Scientist: An exposed phenylalanine sits on a helix of Fdx4, a protein from Desulfobacterales, with a leucine and a lysine close by. That patch is the site for an 88-residue helical minibinder.

The target is MSYTIKDECIGCEVCKRLCPVDAIYGEKETVQKIDDALCIDCGACGKICPKGAIYDNFGVQCEIVKRSKWDRPRFNLSQCTACLSCVEICPVQCILIPDIETVEKDRLYPYLDDNKICIGCGFCELKCPVEAITMIS

The starting binder is NRNIRRTMRMVEEMLRIAEDDPDMLRDVRMMRRRVERKVREIIRRGDDEEGSADVMNLMRYSRRQAKMIAWKYRGTENADRILELLRQ

This is the structural model for those sequences.
Amino acid sequence: MSYTIKDECIGCEVCKRLCPVDAIYGEKETVQKIDDALCIDCGACGKICPKGAIYDNFGVQCEIVKRSKWDRPRFNLSQCTACLSCVEICPVQCILIPDIETVEKDRLYPYLDDNKICIGCGFCELKCPVEAITMIS
Amino acid sequence: NRNIRRTMRMVEEMLRIAEDDPDMLRDVRMMRRRVERKVREIIRRGDDEEGSADVMNLMRYSRRQAKMIAWKYRGTENADRILELLRQ
Repeated sequence: MSYTIKDECIGCEVCKRLCPVDAIYGEKETVQKIDDALCIDCGACGKICPKGAIYDNFGVQCEIVKRSKWDRPRFNLSQCTACLSCVEICPVQCILIPDIETVEKDRLYPYLDDNKICIGCGFCELKCPVEAITMIS
Repeated sequence: NRNIRRTMRMVEEMLRIAEDDPDMLRDVRMMRRRVERKVREIIRRGDDEEGSADVMNLMRYSRRQAKMIAWKYRGTENADRILELLRQ
């Protein structure tokens, strides 16, 4: 029961370049494969595959989603305790903390990096101990 | 519902795996609390049939929680044991 790539795959390698843990392998223009031991089940590869060749760990075909519609975290700072667990858990390290030289100590809250490296995996939401993070598209 | 029972068995086994690591144990206890809450909501709504969308979403959610914990502790024997559990 793992994410799989099936025969719709044309070997374009877009998914391989996106994978945050480098779990996708195969030769160019051949059907790619997913290393189950490395895969974190984030689903990003399924959302970007132009041929719908990726099936989730329950065998359901993943649907392409326009990159602008991918989920991003929203931080409810009134609930946030600044524990920074979301920064630690992020596989693409897209959640930052402000430079202490530029903000007051009591404002070291996490924020999403503007360069759009977030893949919408939702680990930050899953990890937050006070449920201050909601994934929104 | 056998899929709910299967999910809860996975959580209990993860608790045993995490016994020797207080940080991991705290994370797995949080996971258990969240999974149990979702199970209670499913049962309260009466949507606990094995093929229901709610049960399938519970299984996806619980697998994601387990993968996240394995990723956090990647490179350890305990994380490898969690990954092996997920293959069952």

How do they fit together?

Colleague: The binder's third helix lies across the target's Phe123, Leu126 and Ile89, while its second helix reaches Lys127 and Glu131. All structures and changes in binding here are computed, not measured.

Scientist: What does M68L do, in the binder's third helix?

Colleague: It scores far below the start. The binder's Met68 nestles among the target's Ile89, Phe123, Leu126 and Lys127. With leucine, the complex cannot be placed reliably, so any explanation is tentative, but a shorter, branched side chain may fit poorly there.

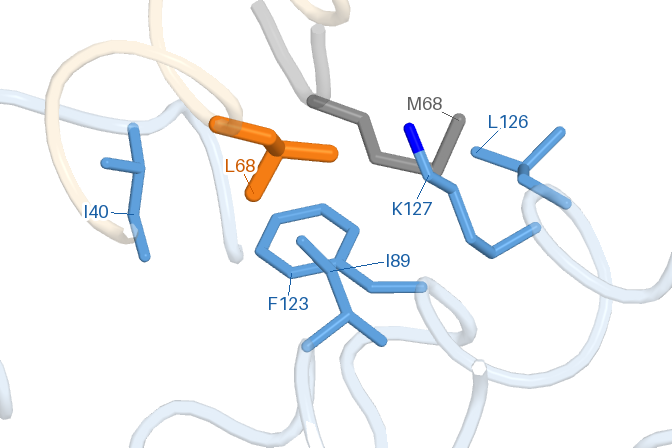
M68L near the target's Ile89, Phe123, Leu126 and Lys127, with the old side chain gray, the new one orange and target residues blue. Only one of the repeated predictions is pictured each time, with dashes for its possible hydrogen bonds; some don't hold up in repeat predictions, and the text doesn't count them.

Scientist: And R63H+R64K, on the same helix?

Colleague: That pair ranks far higher and is carried forward. His63 trades arginine's salt bridge with the target's Asp41 and hydrogen bond to Met1 for hydrogen bonds to Asp41 and Asn57. Lys64 keeps the bond to the target's Cys121 backbone, loses that to Asp41 and adds contact with Phe123. The binder's Lys67 now pairs with Asp41. Smaller side chains may fit better here, though neither substitution can take sole credit.

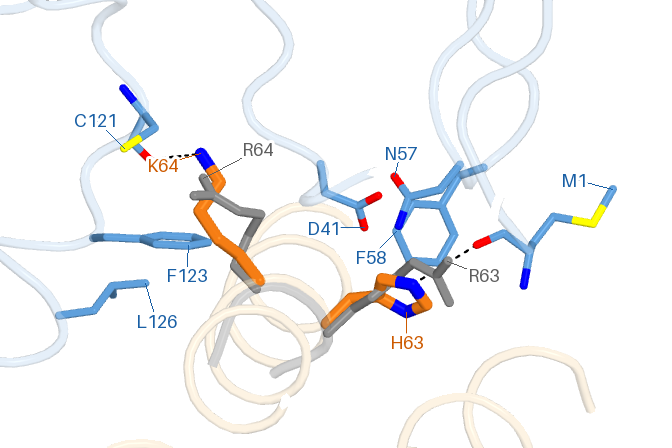
R63H+R64K beside the target's Asp41, Asn57, Cys121 and Phe123.

Scientist: How does R37P+R60S compare with that design?

Colleague: It is a poorer predicted binder. Arg37, in the second helix, gives up its salt bridge with the target's Glu131. Arg60, in the third, gives up its bridge with Asp56 and its contact with Phe58. Neither replacement holds on to the target, and proline may also strain the helix.

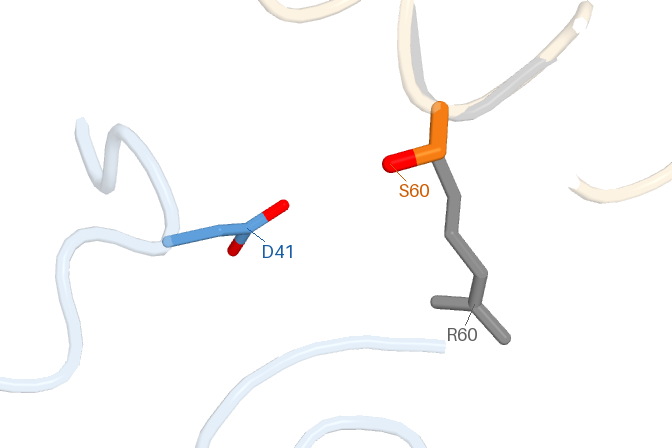
R60S and the target's Asp41, with the old binder overlaid on the new pose.

Scientist: What about R60K+M68A?

Colleague: The calculation strongly disfavors it. Lys60 still touches the target's Phe58 but no longer pairs with Asp56. Ala68 reaches only Phe123, leaving Ile89, Leu126 and Lys127 without methionine's cover. A hollow in the hydrophobic center is a likely cause, although the lost salt bridge may contribute.

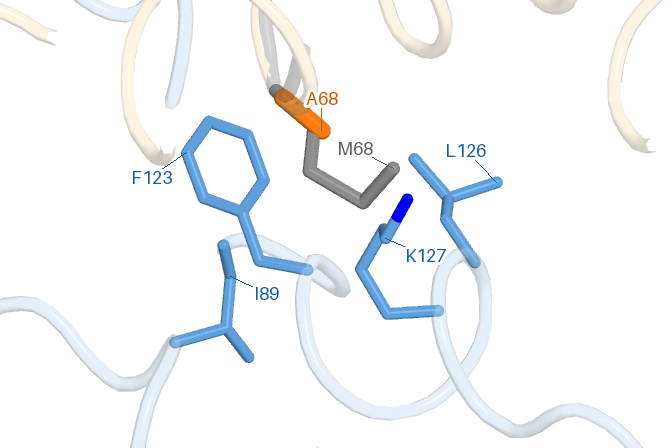
M68A facing the target's Ile89, Phe123, Leu126 and Lys127.

Scientist: Suppose the trial is R34E+L86K?

Colleague: It ranks lower. Arg34, in the second helix, donates hydrogen bonds to the target's backbone at Leu126 and Cys128 and pairs with Glu131. Glutamate cannot donate those bonds and puts a negative charge beside Glu131. Lys86, in the fourth helix, gains a salt bridge with the target's Asp41 and a bond to the Met1 backbone, apparently too little to compensate.

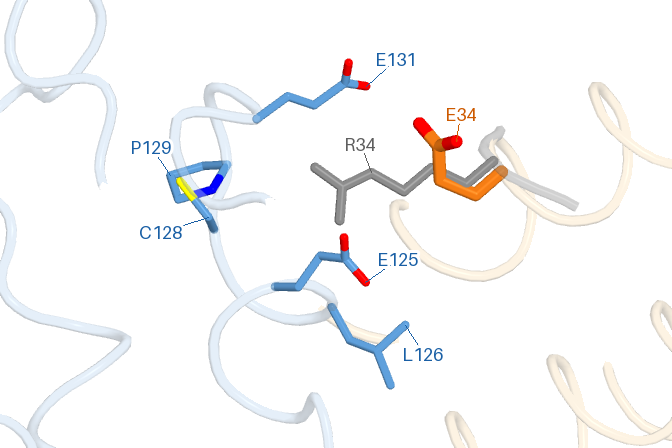
R34E near the target's Leu126, Cys128 and Glu131.

Scientist: Where does M68L+L86R land?

Colleague: Far below the best design so far. Leu68 touches the target's Ile89, Phe123 and Leu126 but misses Lys127, and the binder's Trp71 loses a hydrogen bond to the Ile89 backbone. Arg86 pairs with Asp41 while the binder's Lys67 switches to Asp36. Since M68L also fares badly alone, leucine is the likelier culprit.

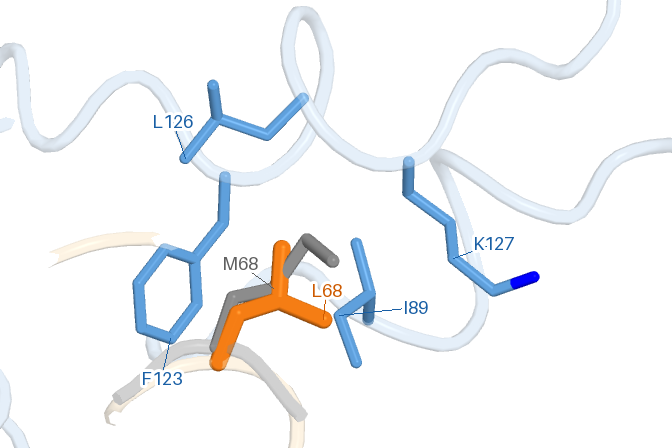
M68L among the target's Ile89, Phe123, Leu126 and Lys127.

Scientist: And R37Q+L86M?

Colleague: That scores about level, so it is not kept. Gln37 drops the salt bridge with the target's Glu131, and Met86, like leucine, only grazes Met1. The bridge from position 37 looks dispensable, perhaps because the binder's Arg34 also serves Glu131.

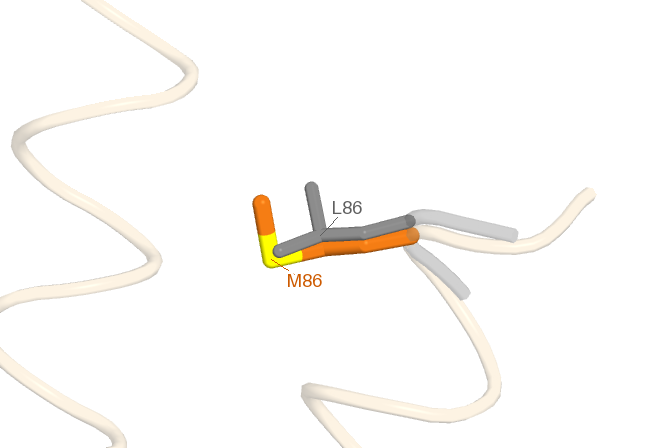
L86M, with no target residue near enough to draw.

Scientist: What happens with D27K, in the second helix?

Colleague: It is far inferior by the score. The binder's Asp27 forms a salt bridge with the target's Lys127. Lysine still touches that residue, but replaces an attractive pairing with a like charge. The binder's Lys72 gains a bridge to Glu88, yet the single substitution is costly, suggesting that Lys127 needs its acidic partner.

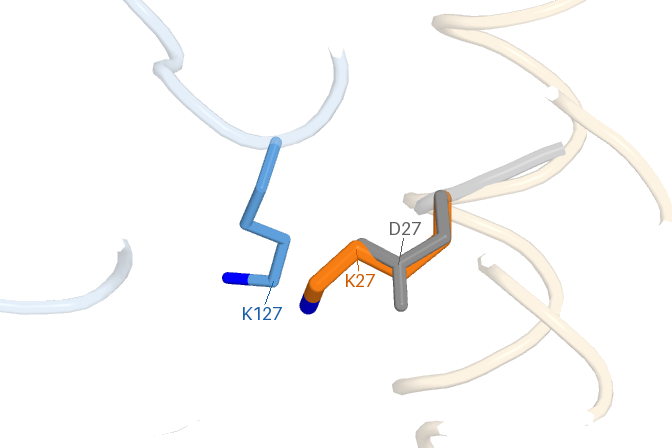
D27K beside the target's Lys127.

Scientist: How about R34L?

Colleague: Predicted binding is much poorer. Leucine merely brushes the target's Glu131, and both the salt bridge and the backbone bonds to Leu126 and Cys128 disappear. The carbonyls at the end of that target helix probably need a hydrogen-bond donor, which a hydrocarbon side chain cannot supply.

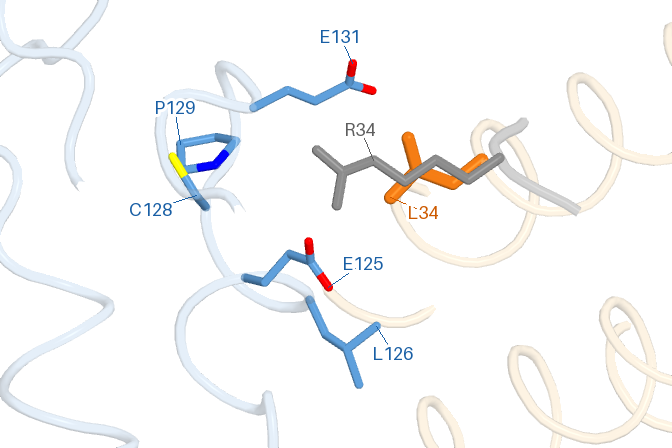
R34L opposite the target's Leu126, Cys128 and Glu131.

Scientist: What comes of W71Y+K72Q, further along the third helix?

Colleague: The calculation favors it, and it becomes the best design so far. Tyr71 keeps tryptophan's contacts with the target's Val21, Ile40, Pro91 and Phe123, while letting go of Ile89. Gln72 still rests against Ile89 and hydrogen-bonds to Lys127, where lysine had set like charges together. A better-fitting ring or relief of repulsion could explain the gain; this trial cannot separate them.

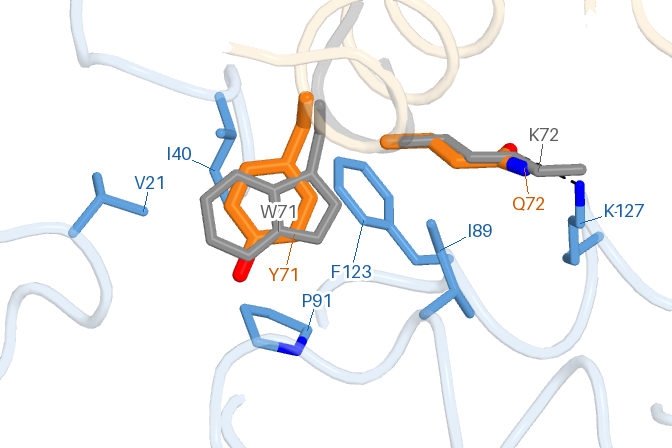
W71Y+K72Q with the target's Val21, Ile40, Ile89, Pro91, Phe123 and Lys127.

Scientist: And R34K on that design?

Colleague: It ranks about the same, and arginine stays. Lys34 preserves the hydrogen bonds to the target's Leu126 and Cys128 backbone but loses Glu131. Set beside leucine and glutamate, this suggests that a positive donor aimed at the backbone matters more than the salt bridge.

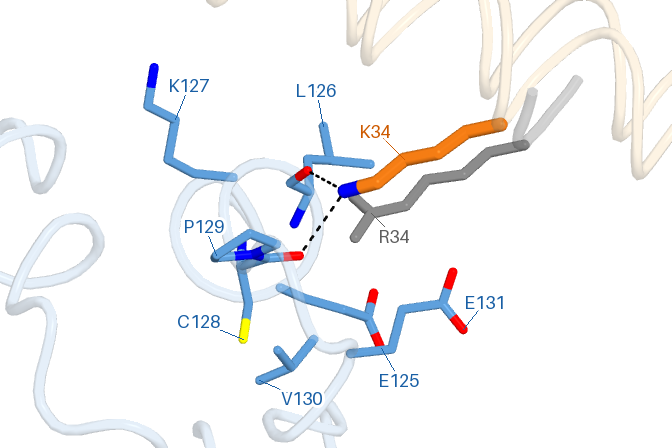
R34K near the target's Leu126, Cys128 and Glu131.

Scientist: What does Y71R give?

Colleague: A much poorer predicted binder. Of tyrosine's partners on the target, arginine retains only Ile40, leaving Val21, Pro91 and Phe123. The binder's Lys67 also loses its hold on Ile40 and the Asp36 backbone. This nonpolar patch seems to suit a broad ring better than a flexible, charged chain.

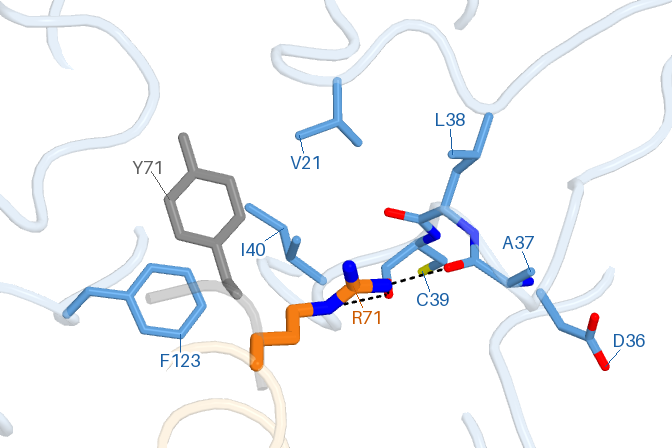
Y71R near the target's Val21, Ile40 and Phe123.

Scientist: How does Q65F fare, in the third helix?

Colleague: It scores above the best design so far and takes its place. Both glutamine and phenylalanine lie against the target's Leu126, but the ring offers a nonpolar face that plausibly buries the leucine better. The binder's Met30 also gains contact with Lys127.

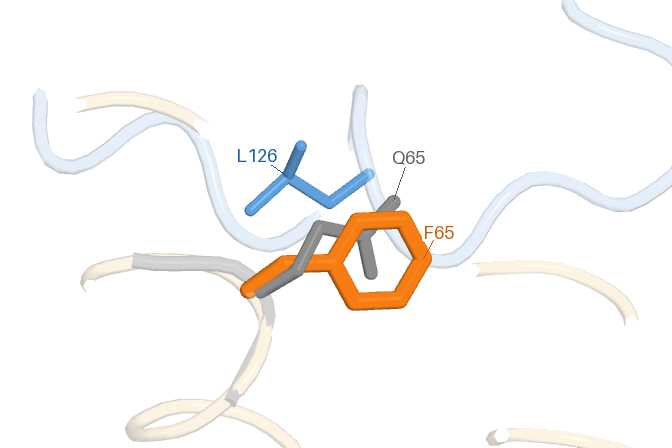
Q65F against the target's Leu126.

Scientist: And R60Y+L83F?

Colleague: The score hardly moves, and neither is adopted. Tyr60 replaces the salt bridge to the target's Asp56 with a hydrogen bond and stays against Phe58. Phe83, in the fourth helix, only skims Ala37 and Cys39, whereas leucine sits against Ala37. The binder's His63 loses its hydrogen bonds while Lys67 pairs with Asp41, so gains and losses may cancel.

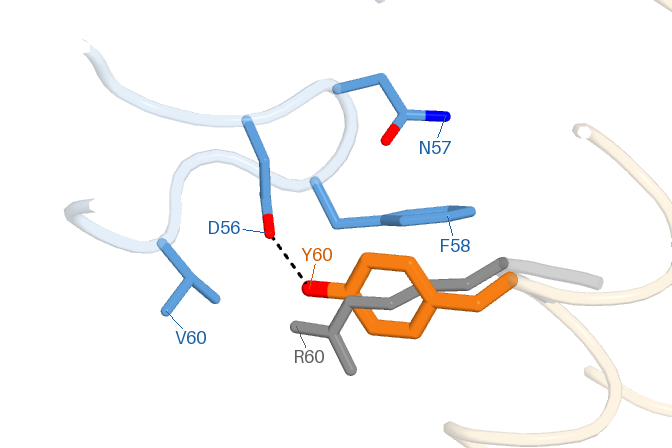
R60Y beside the target's Asp56, Asn57 and Phe58.

Scientist: What if Q72K restores the original lysine?

Colleague: The ranking is essentially unchanged, so glutamine remains. Lys72 touches the target's Ile89 and Lys127, exchanging the hydrogen bond for nearby like charges at no evident cost. That suggests the earlier gain from W71Y+K72Q owes more to tyrosine, though the background now includes Phe65.

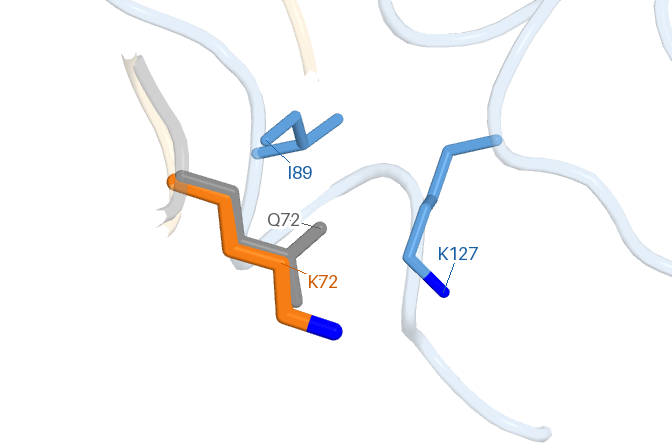
Q72K near the target's Ile89 and Lys127.

Scientist: And Q72W?

Colleague: It is neither favored nor disfavored. Tryptophan loses glutamine's hydrogen bond and spreads over the target's Ser85, Glu88, Ile89 and Lys127, while the binder's Tyr71 slips away from Val21. The wider contact brings no predicted benefit, and it is not kept.

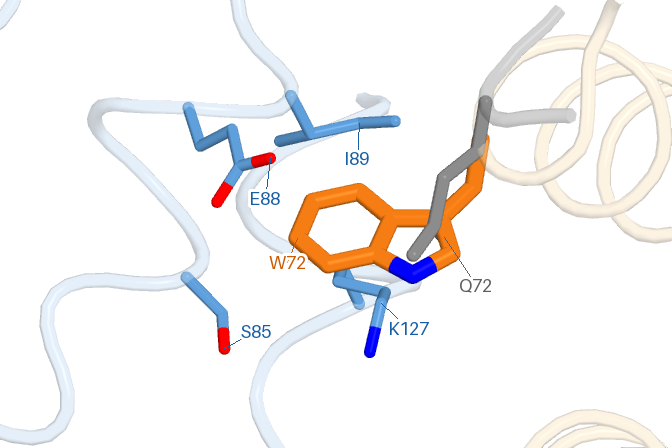
Q72W alongside the target's Ser85, Glu88, Ile89 and Lys127.

Scientist: What about Q72A?

Colleague: That also scores on a par with glutamine, which stays. Alanine scarcely reaches the target's Ile89 and makes no bond to Lys127. With small, bulky, polar and charged residues all tolerated, position 72 appears to contribute little.

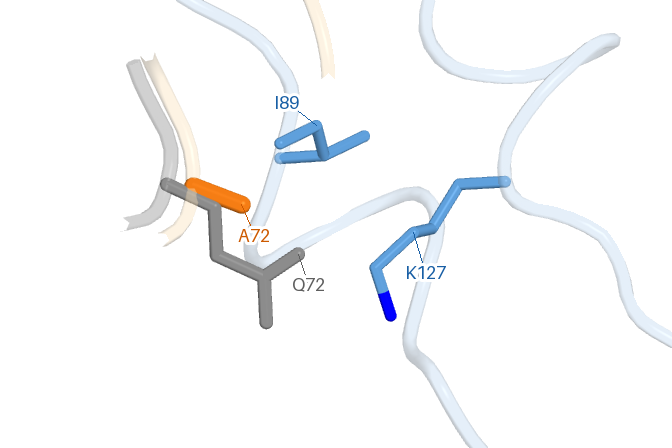
Q72A facing the target's Ile89 and Lys127.

Scientist: How does R37N+L83V do?

Colleague: It ranks about equal and is not carried forward. Asn37 gives up the salt bridge with the target's Glu131, while Val83 keeps leucine's contact with Ala37. As with glutamine at position 37, losing that bridge seems to cost little.

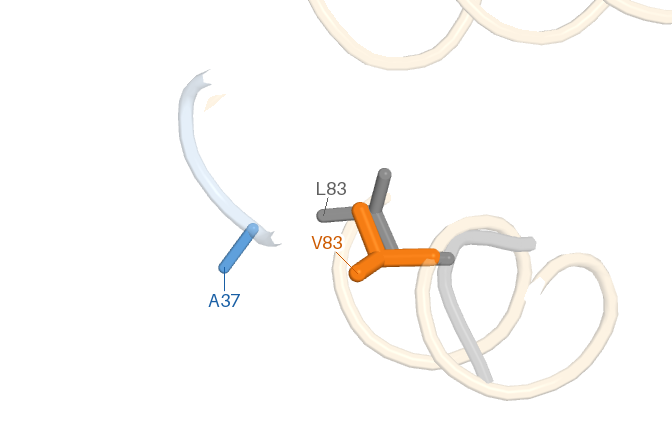
L83V next to the target's Ala37.

Scientist: Which design is best overall, then?

Colleague: The one carrying R63H+R64K+Q65F+W71Y+K72Q. It ranks far higher than the start, and its interface is predicted with confidence.

Its sequence is NRNIRRTMRMVEEMLRIAEDDPDMLRDVRMMRRRVERKVREIIRRGDDEEGSADVMNLMRYSHKFAKMIAYQYRGTENADRILELLRQ

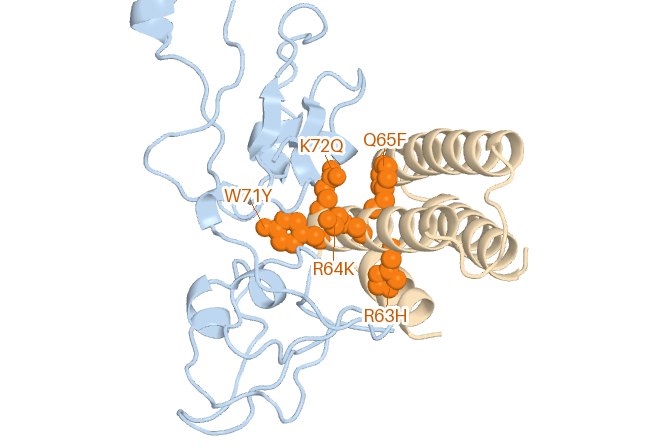
The whole final complex, with the target pale blue, the binder pale orange and side chains that differ from the start as orange spheres.

Scientist: So what does this target want from a binder?

Colleague: The predictions favor a hydrophobic center on the binder's third helix: flexible Met68 among the target's Ile89, Phe123 and Leu126, aromatic Tyr71 over Val21, Ile40 and Pro91, and Phe65 against Leu126. Beside these, they favor the binder's His63 and Lys64 as a pair, hydrogen-bonding to the target's Asp41, Asn57 and Cys121 backbone. On the second helix, they favor acidic Asp27 opposite the target's Lys127, and arginine or lysine at 34 to bond with the Leu126 and Cys128 backbone.

Binder position 72 is permissive, and 37, 83 and 86 appear fairly tolerant, though they change only in pairs. The calculations argue against leucine or probably alanine at 68, arginine at 71, lysine at 27, and a nonpolar or probably acidic residue at 34. Extra contacts at the rim do little for predicted binding compared with matching the shape of the center and satisfying the target's nearby charge and backbone.